A nanobody against a phage baseplate plug protein

The starting design is a nanobody that sits against a phage baseplate plug family protein from Desulfovibrio. Structures and outcomes here are all computed rather than measured.

Target: MLELPLEATVNQEFLVTLGEQDCTVALYQRGAGMYLDLRVGGVTVCQGAICQPGIGIIQAATDTFEGQLYMLDERSRPDQQQAPQWTGLGTRWRLYWLTPEEVDEVETANFEAALNG

Starting nanobody: EVQLVESGGGLVQAGDSLRLSCTASGRSISNDIMAWFRQAPGKEREFVSVIYWRSGRTDYADSVRGRFSISADSAKNTVYLQMNSLKPEDTAVYYCAVRPLFANGPVVDPRSYLHWGQGTQVTVSS

Computed backbone of the complex, before any changes:
Amino acid sequence: MLELPLEATVNQEFLVTLGEQDCTVALYQRGAGMYLDLRVGGVTVCQGAICQPGIGIIQAATDTFEGQLYMLDERSRPDQQQAPQWTGLGTRWRLYWLTPEEVDEVETANFEAALNG
Amino acid sequence: EVQLVESGGGLVQAGDSLRLSCTASGRSISNDIMAWFRQAPGKEREFVSVIYWRSGRTDYADSVRGRFSISADSAKNTVYLQMNSLKPEDTAVYYCAVRPLFANGPVVDPRSYLHWGQGTQVTVSS
Repeated sequence: MLELPLEATVNQEFLVTLGEQDCTVALYQRGAGMYLDLRVGGVTVCQGAICQPGIGIIQAATDTFEGQLYMLDERSRPDQQQAPQWTGLGTRWRLYWLTPEEVDEVETANFEAALNG
Repeated sequence: EVQLVESGGGLVQAGDSLRLSCTASGRSISNDIMAWFRQAPGKEREFVSVIYWRSGRTDYADSVRGRFSISADSAKNTVYLQMNSLKPEDTAVYYCAVRPLFANGPVVDPRSYLHWGQGTQVTVSS
């Protein structure tokens, strides 16, 4: 699980290597929505993907990008979760990359924890 | 924007079957945790069933286990609830909901769910 460092700004674009994947990430707010564009080696994987707290950003099946991106609201209470705002990027809202194996591990832990409700 | 729309509700007799559908628009739900909840008049919203779409894992409330079955069709971006051997106690508004993978709290807690449909009425007469 790797954090992608963010600046608290309305628009940003940066290069990042995720595993062996050379990616270009654009992150931008338009109105109330936070959106992400992803390219891997110049190939567009997504454009205008909405960032919702704890929901996978990359939604189309692709063999061009391994893993998943999650925008997490770092507040712990479920009733305090909110959509990302640019003023809180890098502090309250942080962007993470998970490998496919890490996603499987989180899902398994979530399922096992749900049995205790 | 994400929208969830339930359909398939209606008035049926005890012992009948009914299939509910929940279709998402605005995004694919094929990597999400999806659940059905229900709310009878004067009662709290209660957990019915969950599907972990990626792994295909499912679970059910004890009151519906063995009678209800949850499934998904990624091509149609739709989750189904097959309800068999319906009882008057199953009468409620049925809601579908999306839970973030990183949500805190148990899957039965409706506060851990981010998006909700508007609901579909199921009425089971004796």

Numbering runs sequentially along each chain, with no antibody scheme. The binder's CDR2 lies along a target helix from Val103 to Leu115. Its CDR3 reaches between that helix and the target's Gly54 loop, with the binder's Leu101 and Phe102 against the target's Tyr70 and Val106. CDR1 touches the target's Gln59. Each step makes its swaps in the current lead, the best design so far, and is compared with it.

Q: The binder's Arg54 packs against the target's Val103 and forms a salt bridge with Asp104, while the binder's Asp59 rests on the target's Leu115. Is predicted binding lost with R54L and D59N, both in CDR2?

A: Yes, it declines, and no reliable pose emerges. Leucine cannot form the salt bridge, a plausible cost, but the effects of the swaps cannot be separated. The starting design stays.

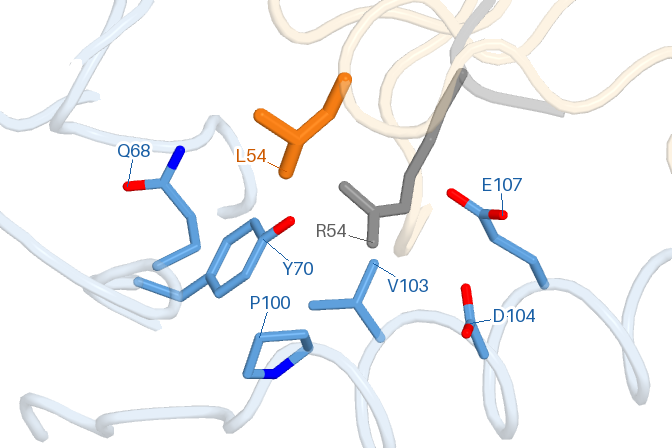
R54L near the target's Val103, Asp104 and Glu107, with the old side chain gray, the new one orange and target residues blue. Each close-up shows one of several predicted models, with close polar atoms joined by dashes; only those that persist from model to model count as bonds in the text.

Q: In the binder's CDR3, Arg99 grazes the target's Asn110, and Pro100 lies against the target's Gly54 and Ile55. What would you anticipate from R99G with P100G?

A: A predicted improvement, and this becomes the current lead. The glycines hardly touch the target, but the binder's Asp32 gains a hydrogen bond to the target's Gly56 backbone, and the binder's Arg57 a salt bridge to Glu107. A slimmer, more flexible loop may let its neighbours settle, though neither swap can be credited alone.

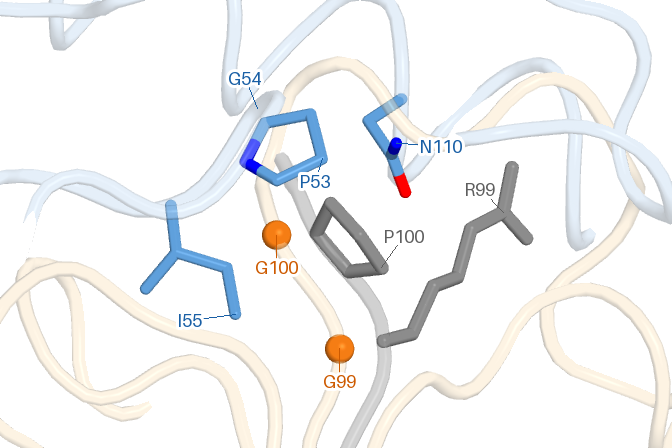
R99G and P100G beside the target's Gly54, Ile55 and Asn110.

Q: The binder's Tyr52, in CDR2, packs against the target's Glu107, Asn110 and Phe111 and hydrogen-bonds to Asn110. Does Y52F make the modelled association less stable?

A: Yes, much less stable, so tyrosine stays. Phenylalanine keeps the packing but lacks the hydroxyl, and the hydrogen bond goes. That is the only visible change, and it may not explain so large a drop.

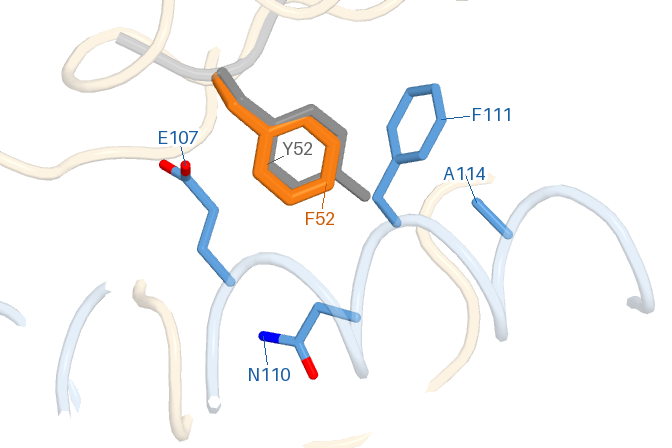
Y52F against the target's Glu107, Asn110 and Phe111.

Q: Take the same binder tyrosine on the target helix. Plainly, does Y52V help or harm predicted binding?

A: It harms, and is set aside. Valine touches the target's Glu107 and Phe111 but misses Asn110. The binder's Val50 picks up Phe111, yet hydrogen bonds from the binder's Arg57 to the target's Thr108 and from its Leu101 to the target's Gly54 disappear. A short, branched side chain probably cannot fill the ring's space.

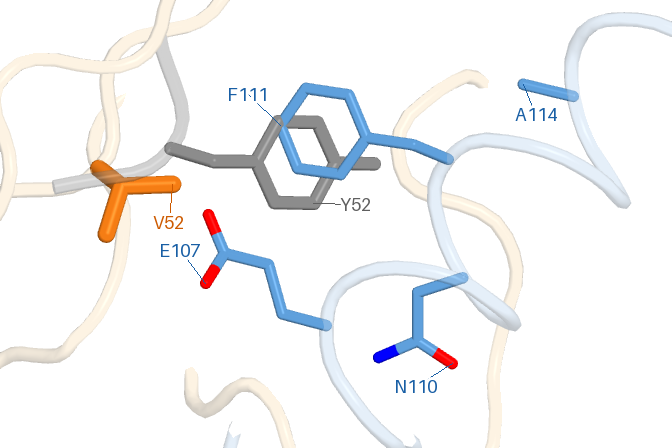
Y52V facing the target's Glu107, Asn110 and Phe111.

Q: The binder's Gly100 only brushes the target's Gly54, Ile55 and Asn110. Suppose you could order the G100W variant: is it expected to bind better or worse than the current lead?

A: Far worse, so glycine stays. The pose shifts, and tryptophan lands on the target's Glu102, Glu105 and Val106, hydrogen-bonding to Glu105. The binder's Asp32 loses the target's Gly56, and its Tyr52 loses Asn110. The original site apparently has no room for such bulk.

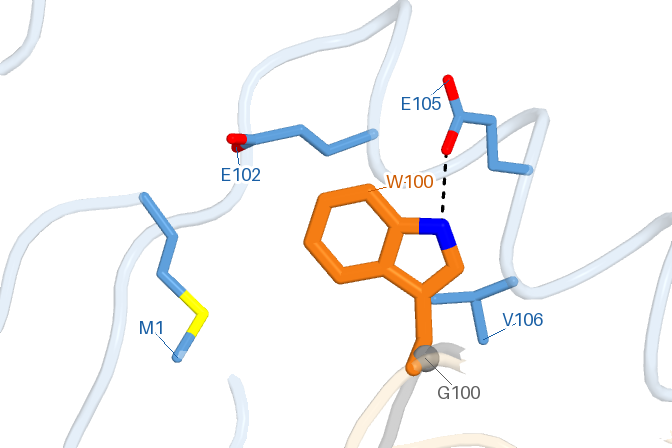
G100W near the target's Glu102, Glu105 and Val106, with the old binder laid onto the new pose.

Q: The binder's Asp59 now makes only glancing contact with the target's Leu115. Is complex formation predicted to be favoured or disfavoured by D59T?

A: Favoured, and the current lead takes on this swap. Threonine lightly touches the target's Phe111 and Leu115. Such faint contacts explain little, but an uncharged side chain with a methyl group may suit this hydrophobic patch better than a carboxylate.

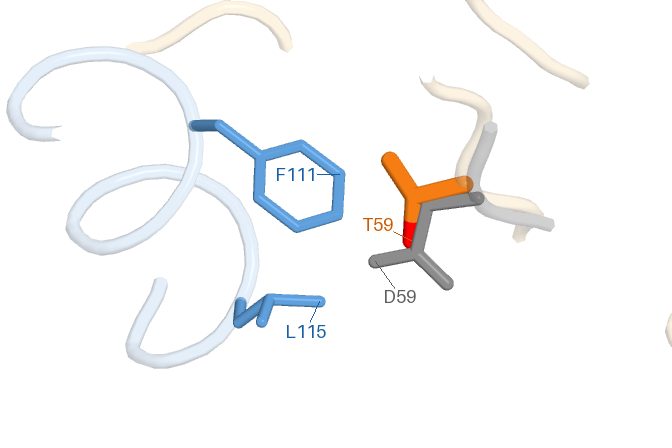
D59T beside the target's Phe111 and Leu115.

Q: In CDR1, the binder's Asp32 packs against the target's Ile55 and Tyr70 and hydrogen-bonds to Tyr70 and the Gly56 backbone. Is predicted binding lost with D32T?

A: No, it is about the same, and the current lead stands. Threonine merely grazes the target's Ile55, while the backbone of the binder's Ser28 gains a hydrogen bond to the target's Gln59. That may offset some of the loss.

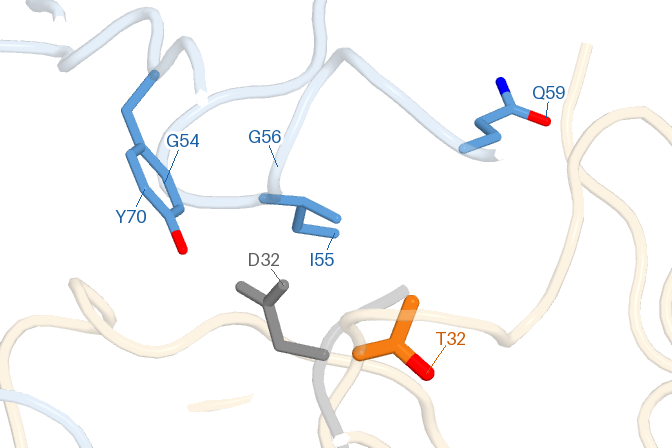
D32T near the target's Ile55, Gly56, Gln59 and Tyr70.

Q: The binder's Arg57, in CDR2, lies across the target's Thr108 and Phe111 and hydrogen-bonds to Thr108. If you tried R57L, what would you anticipate?

A: A decline in predicted binding, so arginine stays. Leucine keeps only the target's Phe111. The binder's Arg54 and Ala103 find new contacts, but its Leu101 loses a hydrogen bond to the target's Asn110. This acidic stretch of helix seems to prefer a long side chain with a positive tip.

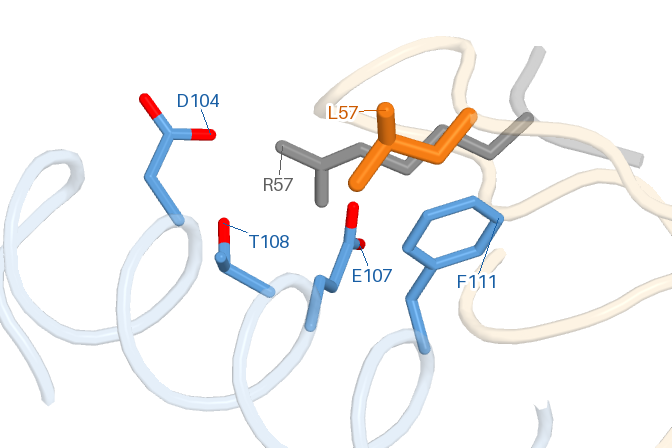
R57L by the target's Glu107, Thr108 and Phe111.

Q: Return to the binder's Arg54, resting on the target's Val103 and paired with Asp104. Does R54N make the modelled association less stable?

A: Yes, and it is not kept. Residue 54 now packs against the target's Glu107 and bonds to it through the backbone, but the salt bridge goes, as does the binder's Leu101 bond to the target's Asn110. Like leucine earlier, asparagine lacks the charge and reach that Asp104 probably rewards.

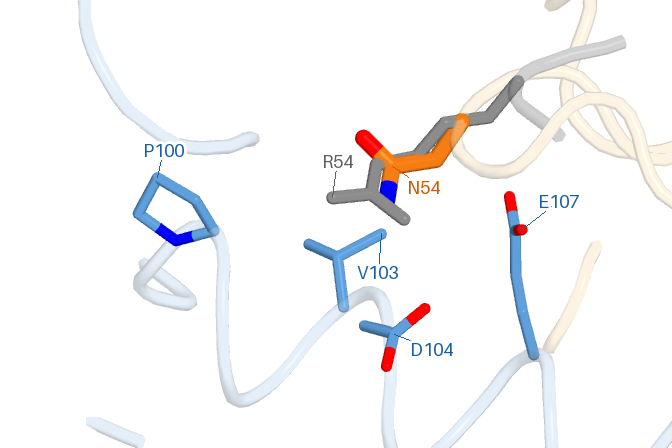
R54N near the target's Val103, Asp104 and Glu107.

Q: The binder's Arg57 holds the target's Thr108 and Phe111, and its Leu114, in CDR3, packs against the target's Ile55. Do R57A and L114A together help or harm predicted binding?

A: They harm, and neither is kept. The binder's Ala57 retains only the target's Phe111, and its Ala114 scarcely reaches Ile55. Trimming leaves less surface in contact at each site, so either swap could be responsible.

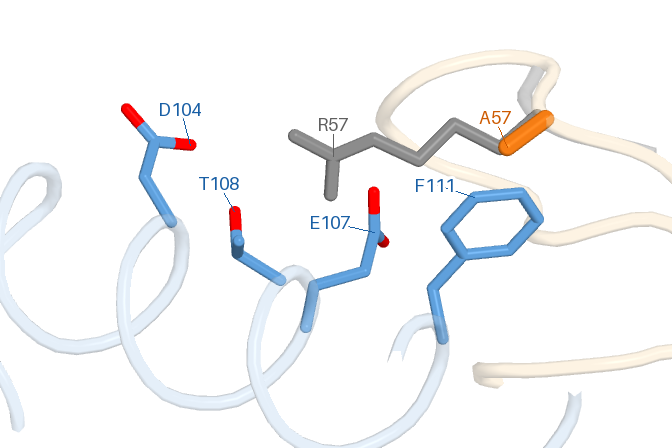
R57A beside the target's Thr108 and Phe111.

Q: The binder's Leu101, in CDR3, packs against the target's Val106, Glu107 and Asn110, while its backbone hydrogen-bonds to Asn110 and the Gly54 backbone. Would an L101Y variant be expected to bind better or worse than the current lead?

A: Far worse, so leucine stays. No trustworthy pose is found, leaving no new contacts to read. A long, rigid ring with a polar tip may not fit between the target's helix and loop.

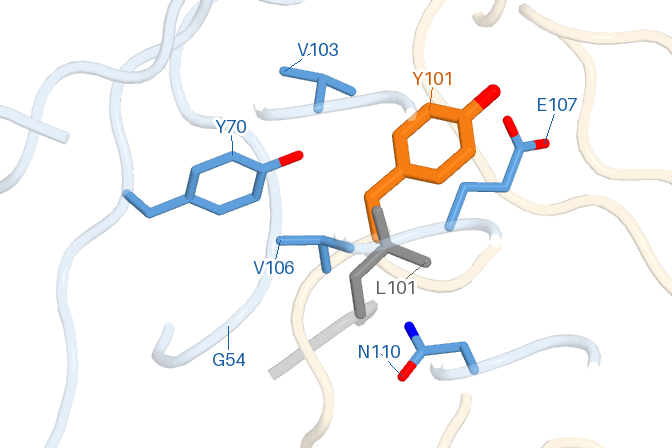
L101Y among the target's Gly54, Val106, Glu107 and Asn110.

Q: The binder's Tyr52 still covers the target's Glu107, Asn110 and Phe111, bonding to Asn110. Is modelled complex formation favoured or disfavoured by Y52L?

A: Strongly disfavoured, and the swap is dropped. Like valine, leucine touches the target's Glu107 and Phe111 but loses Asn110 altogether. Hydrophobicity alone seems insufficient, and a flat ring may be needed to span this surface.

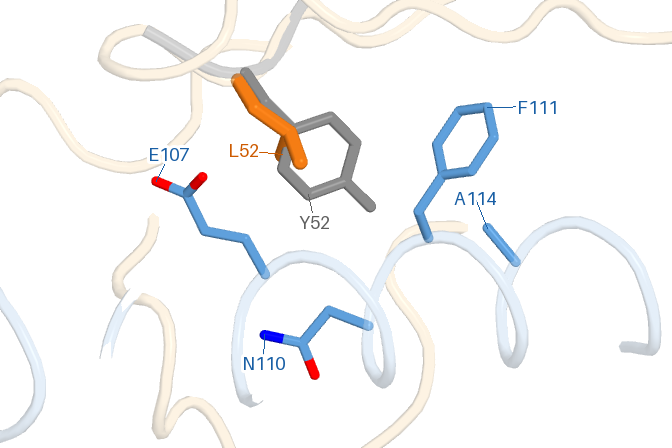
Y52L against the target's Glu107, Asn110 and Phe111.

Q: Consider again the binder's Leu101, with its side chain on the target helix and its backbone bonded to the target's Gly54 and Asn110. Is predicted binding lost with L101G?

A: Yes, it falls sharply, again without a reliable pose, and leucine remains. Glycine could in principle make the same backbone bonds, so the side chain probably holds the loop in place. Alongside tyrosine, this suggests a site that is particular about size.

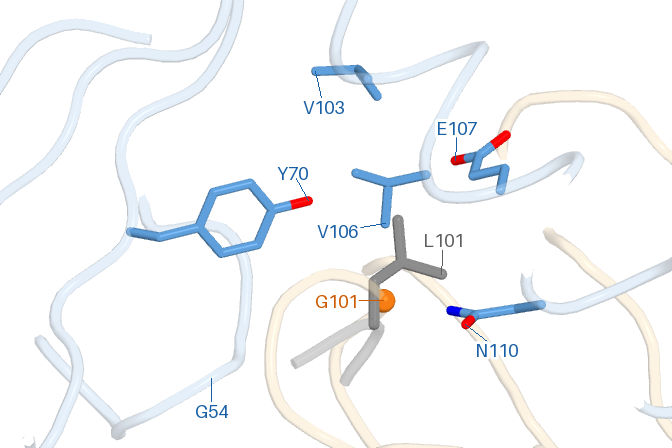
L101G amid the target's Gly54, Val106, Glu107 and Asn110.

Q: The binder's Asp32 touches the target's Ile55 and bonds to Gly56 and Tyr70. What would you anticipate from D32N, which keeps the shape and removes the charge?

A: A large predicted decline, so aspartate stays. Asparagine only skims the target's Ile55, Gly56 and Gln59, while the binder's Arg27 and Ser30 gain contacts with the target's Ile50 and Gln59, respectively. Threonine also gave up aspartate's bonds at little cost, so the contacts do not explain this drop.

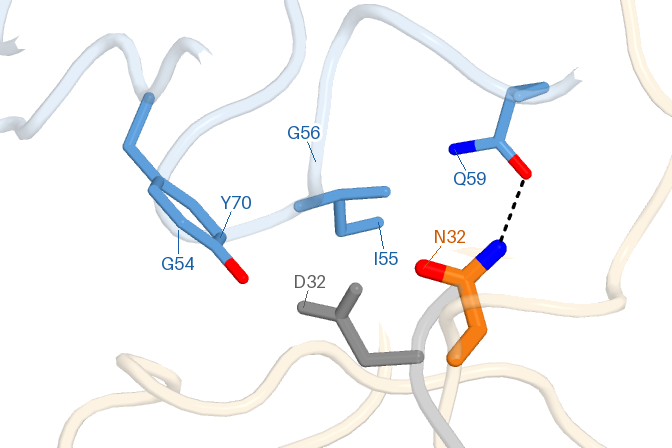
D32N near the target's Ile55, Gly56, Gln59 and Tyr70.

Q: The binder's Tyr52 has its usual packing on the target's Glu107, Asn110 and Phe111, and its bond to Asn110. With Thr59 now in the binder, does Y52F make the modelled association less stable?

A: No, it becomes more stable, and this is the new current lead. Phenylalanine again keeps the packing and loses the bond, so the contacts do not explain the reversal. Only D59T separates this from the earlier attempt. Binder positions 52 and 59 may influence each other near the target's Phe111, or the prediction may simply be variable here.

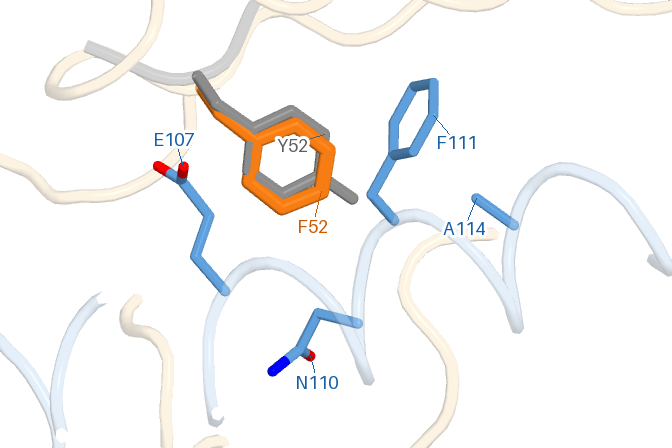
Y52F beside the target's Glu107, Asn110 and Phe111.

Q: Neither the binder's Trp53, in CDR2, nor its Gly105, in CDR3, keeps steady contact with the target. Do W53L and G105N together help or harm predicted binding?

A: They harm, and are left behind. The binder's Leu53 makes no lasting contact, and its Asn105 brushes the target's Pro78 and Asp79. CDR1 rearranges: the binder's Asp32 trades the target's Gly56 and Tyr70 for Gln59, and its Arg27 moves from the target's Tyr35 to Gln52. The swaps may act indirectly, through loop shape.

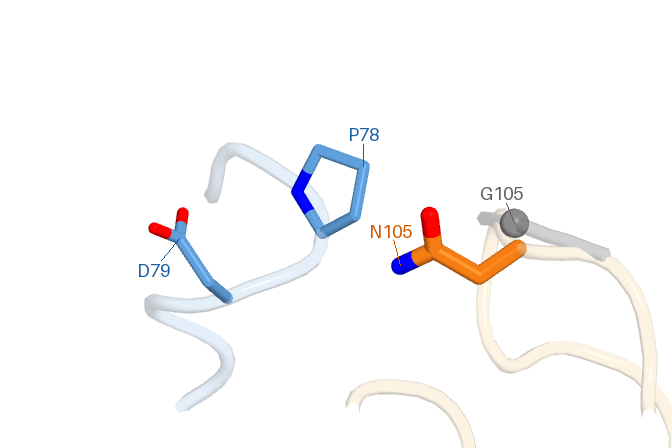
G105N near the target's Pro78 and Asp79.

Q: Now change only the binder's Gly105, which has no regular target partner. Would a G105N variant be expected to bind better or worse than the current lead?

A: Neither, it is about the same, and glycine stays. Asparagine grazes the target's Pro78, Asp79 and Asn110, while the binder's Asn104 lets go of the target's Arg75 and Ser76. The previous decline therefore points to W53L, alone or in combination, perhaps because tryptophan supports the binder's loops.

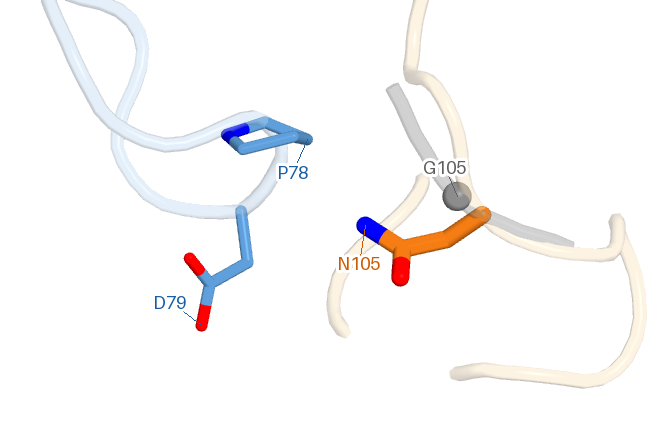
G105N alongside the target's Pro78 and Asp79.

Q: The binder's Met34, in CDR1, has no steady target contact, and its Ser55, in CDR2, hydrogen-bonds to the target's Glu107. Is modelled complex formation favoured or disfavoured by M34V with S55T?

A: Disfavoured, so neither is kept. The binder's Thr55 preserves the bond and adds packing, and its Arg54 gains a salt bridge to the target's Glu107. But the binder's Asp32 loses its bonds to the target's Gly56 and Tyr70, and other CDR1 contacts shift. Val34, still away from the target, may reshape that binder loop, though neither swap is isolated.

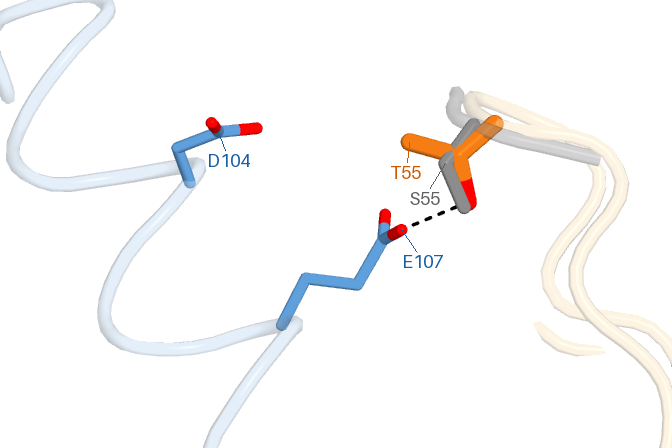
S55T beside the target's Asp104 and Glu107.

The best design overall carries Y52F, D59T, R99G and P100G. It is predicted to bind far better than the start, with a confidently modelled interface.

Final nanobody: EVQLVESGGGLVQAGDSLRLSCTASGRSISNDIMAWFRQAPGKEREFVSVIFWRSGRTTYADSVRGRFSISADSAKNTVYLQMNSLKPEDTAVYYCAVGGLFANGPVVDPRSYLHWGQGTQVTVSS

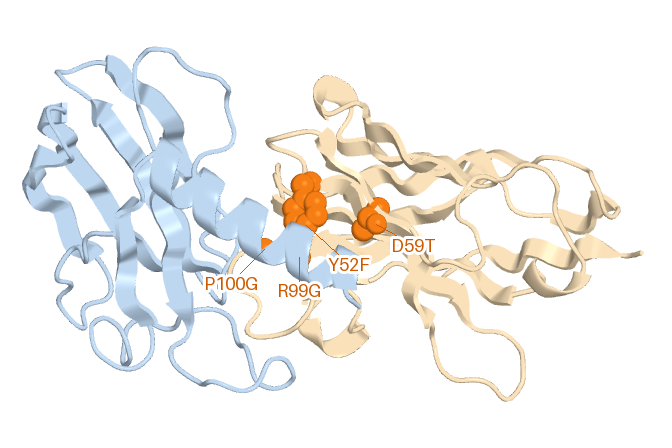
The whole final complex, with the target pale blue, the binder pale orange and side chains that differ from the start as orange spheres.

What does this target want? The predictions favour a hydrophobic CDR3 anchor, with the binder's Leu101 and Phe102 against the target's Tyr70 and Val106 and their backbones bonded to its Gly54. Leucine suits position 101, while Phe102 goes untested. Just before the anchor, they favour the glycine pair at binder positions 99 and 100.

Along the target helix, they favour an aromatic ring at binder position 52, arginines at 54 and 57 facing the target's Asp104 and Glu107, and uncharged threonine at 59. Phenylalanine beats tyrosine at 52 only with that threonine present. At binder position 32, aspartate bonds to the target's Gly56 and Tyr70, though threonine does about as well.

On the binder, the predictions argue against tryptophan at 100, tyrosine or glycine at 101, aliphatic side chains at 52, asparagine at 32 and removing either CDR2 arginine. They also suggest caution with residues such as Trp53, which may shape the interface without touching the target.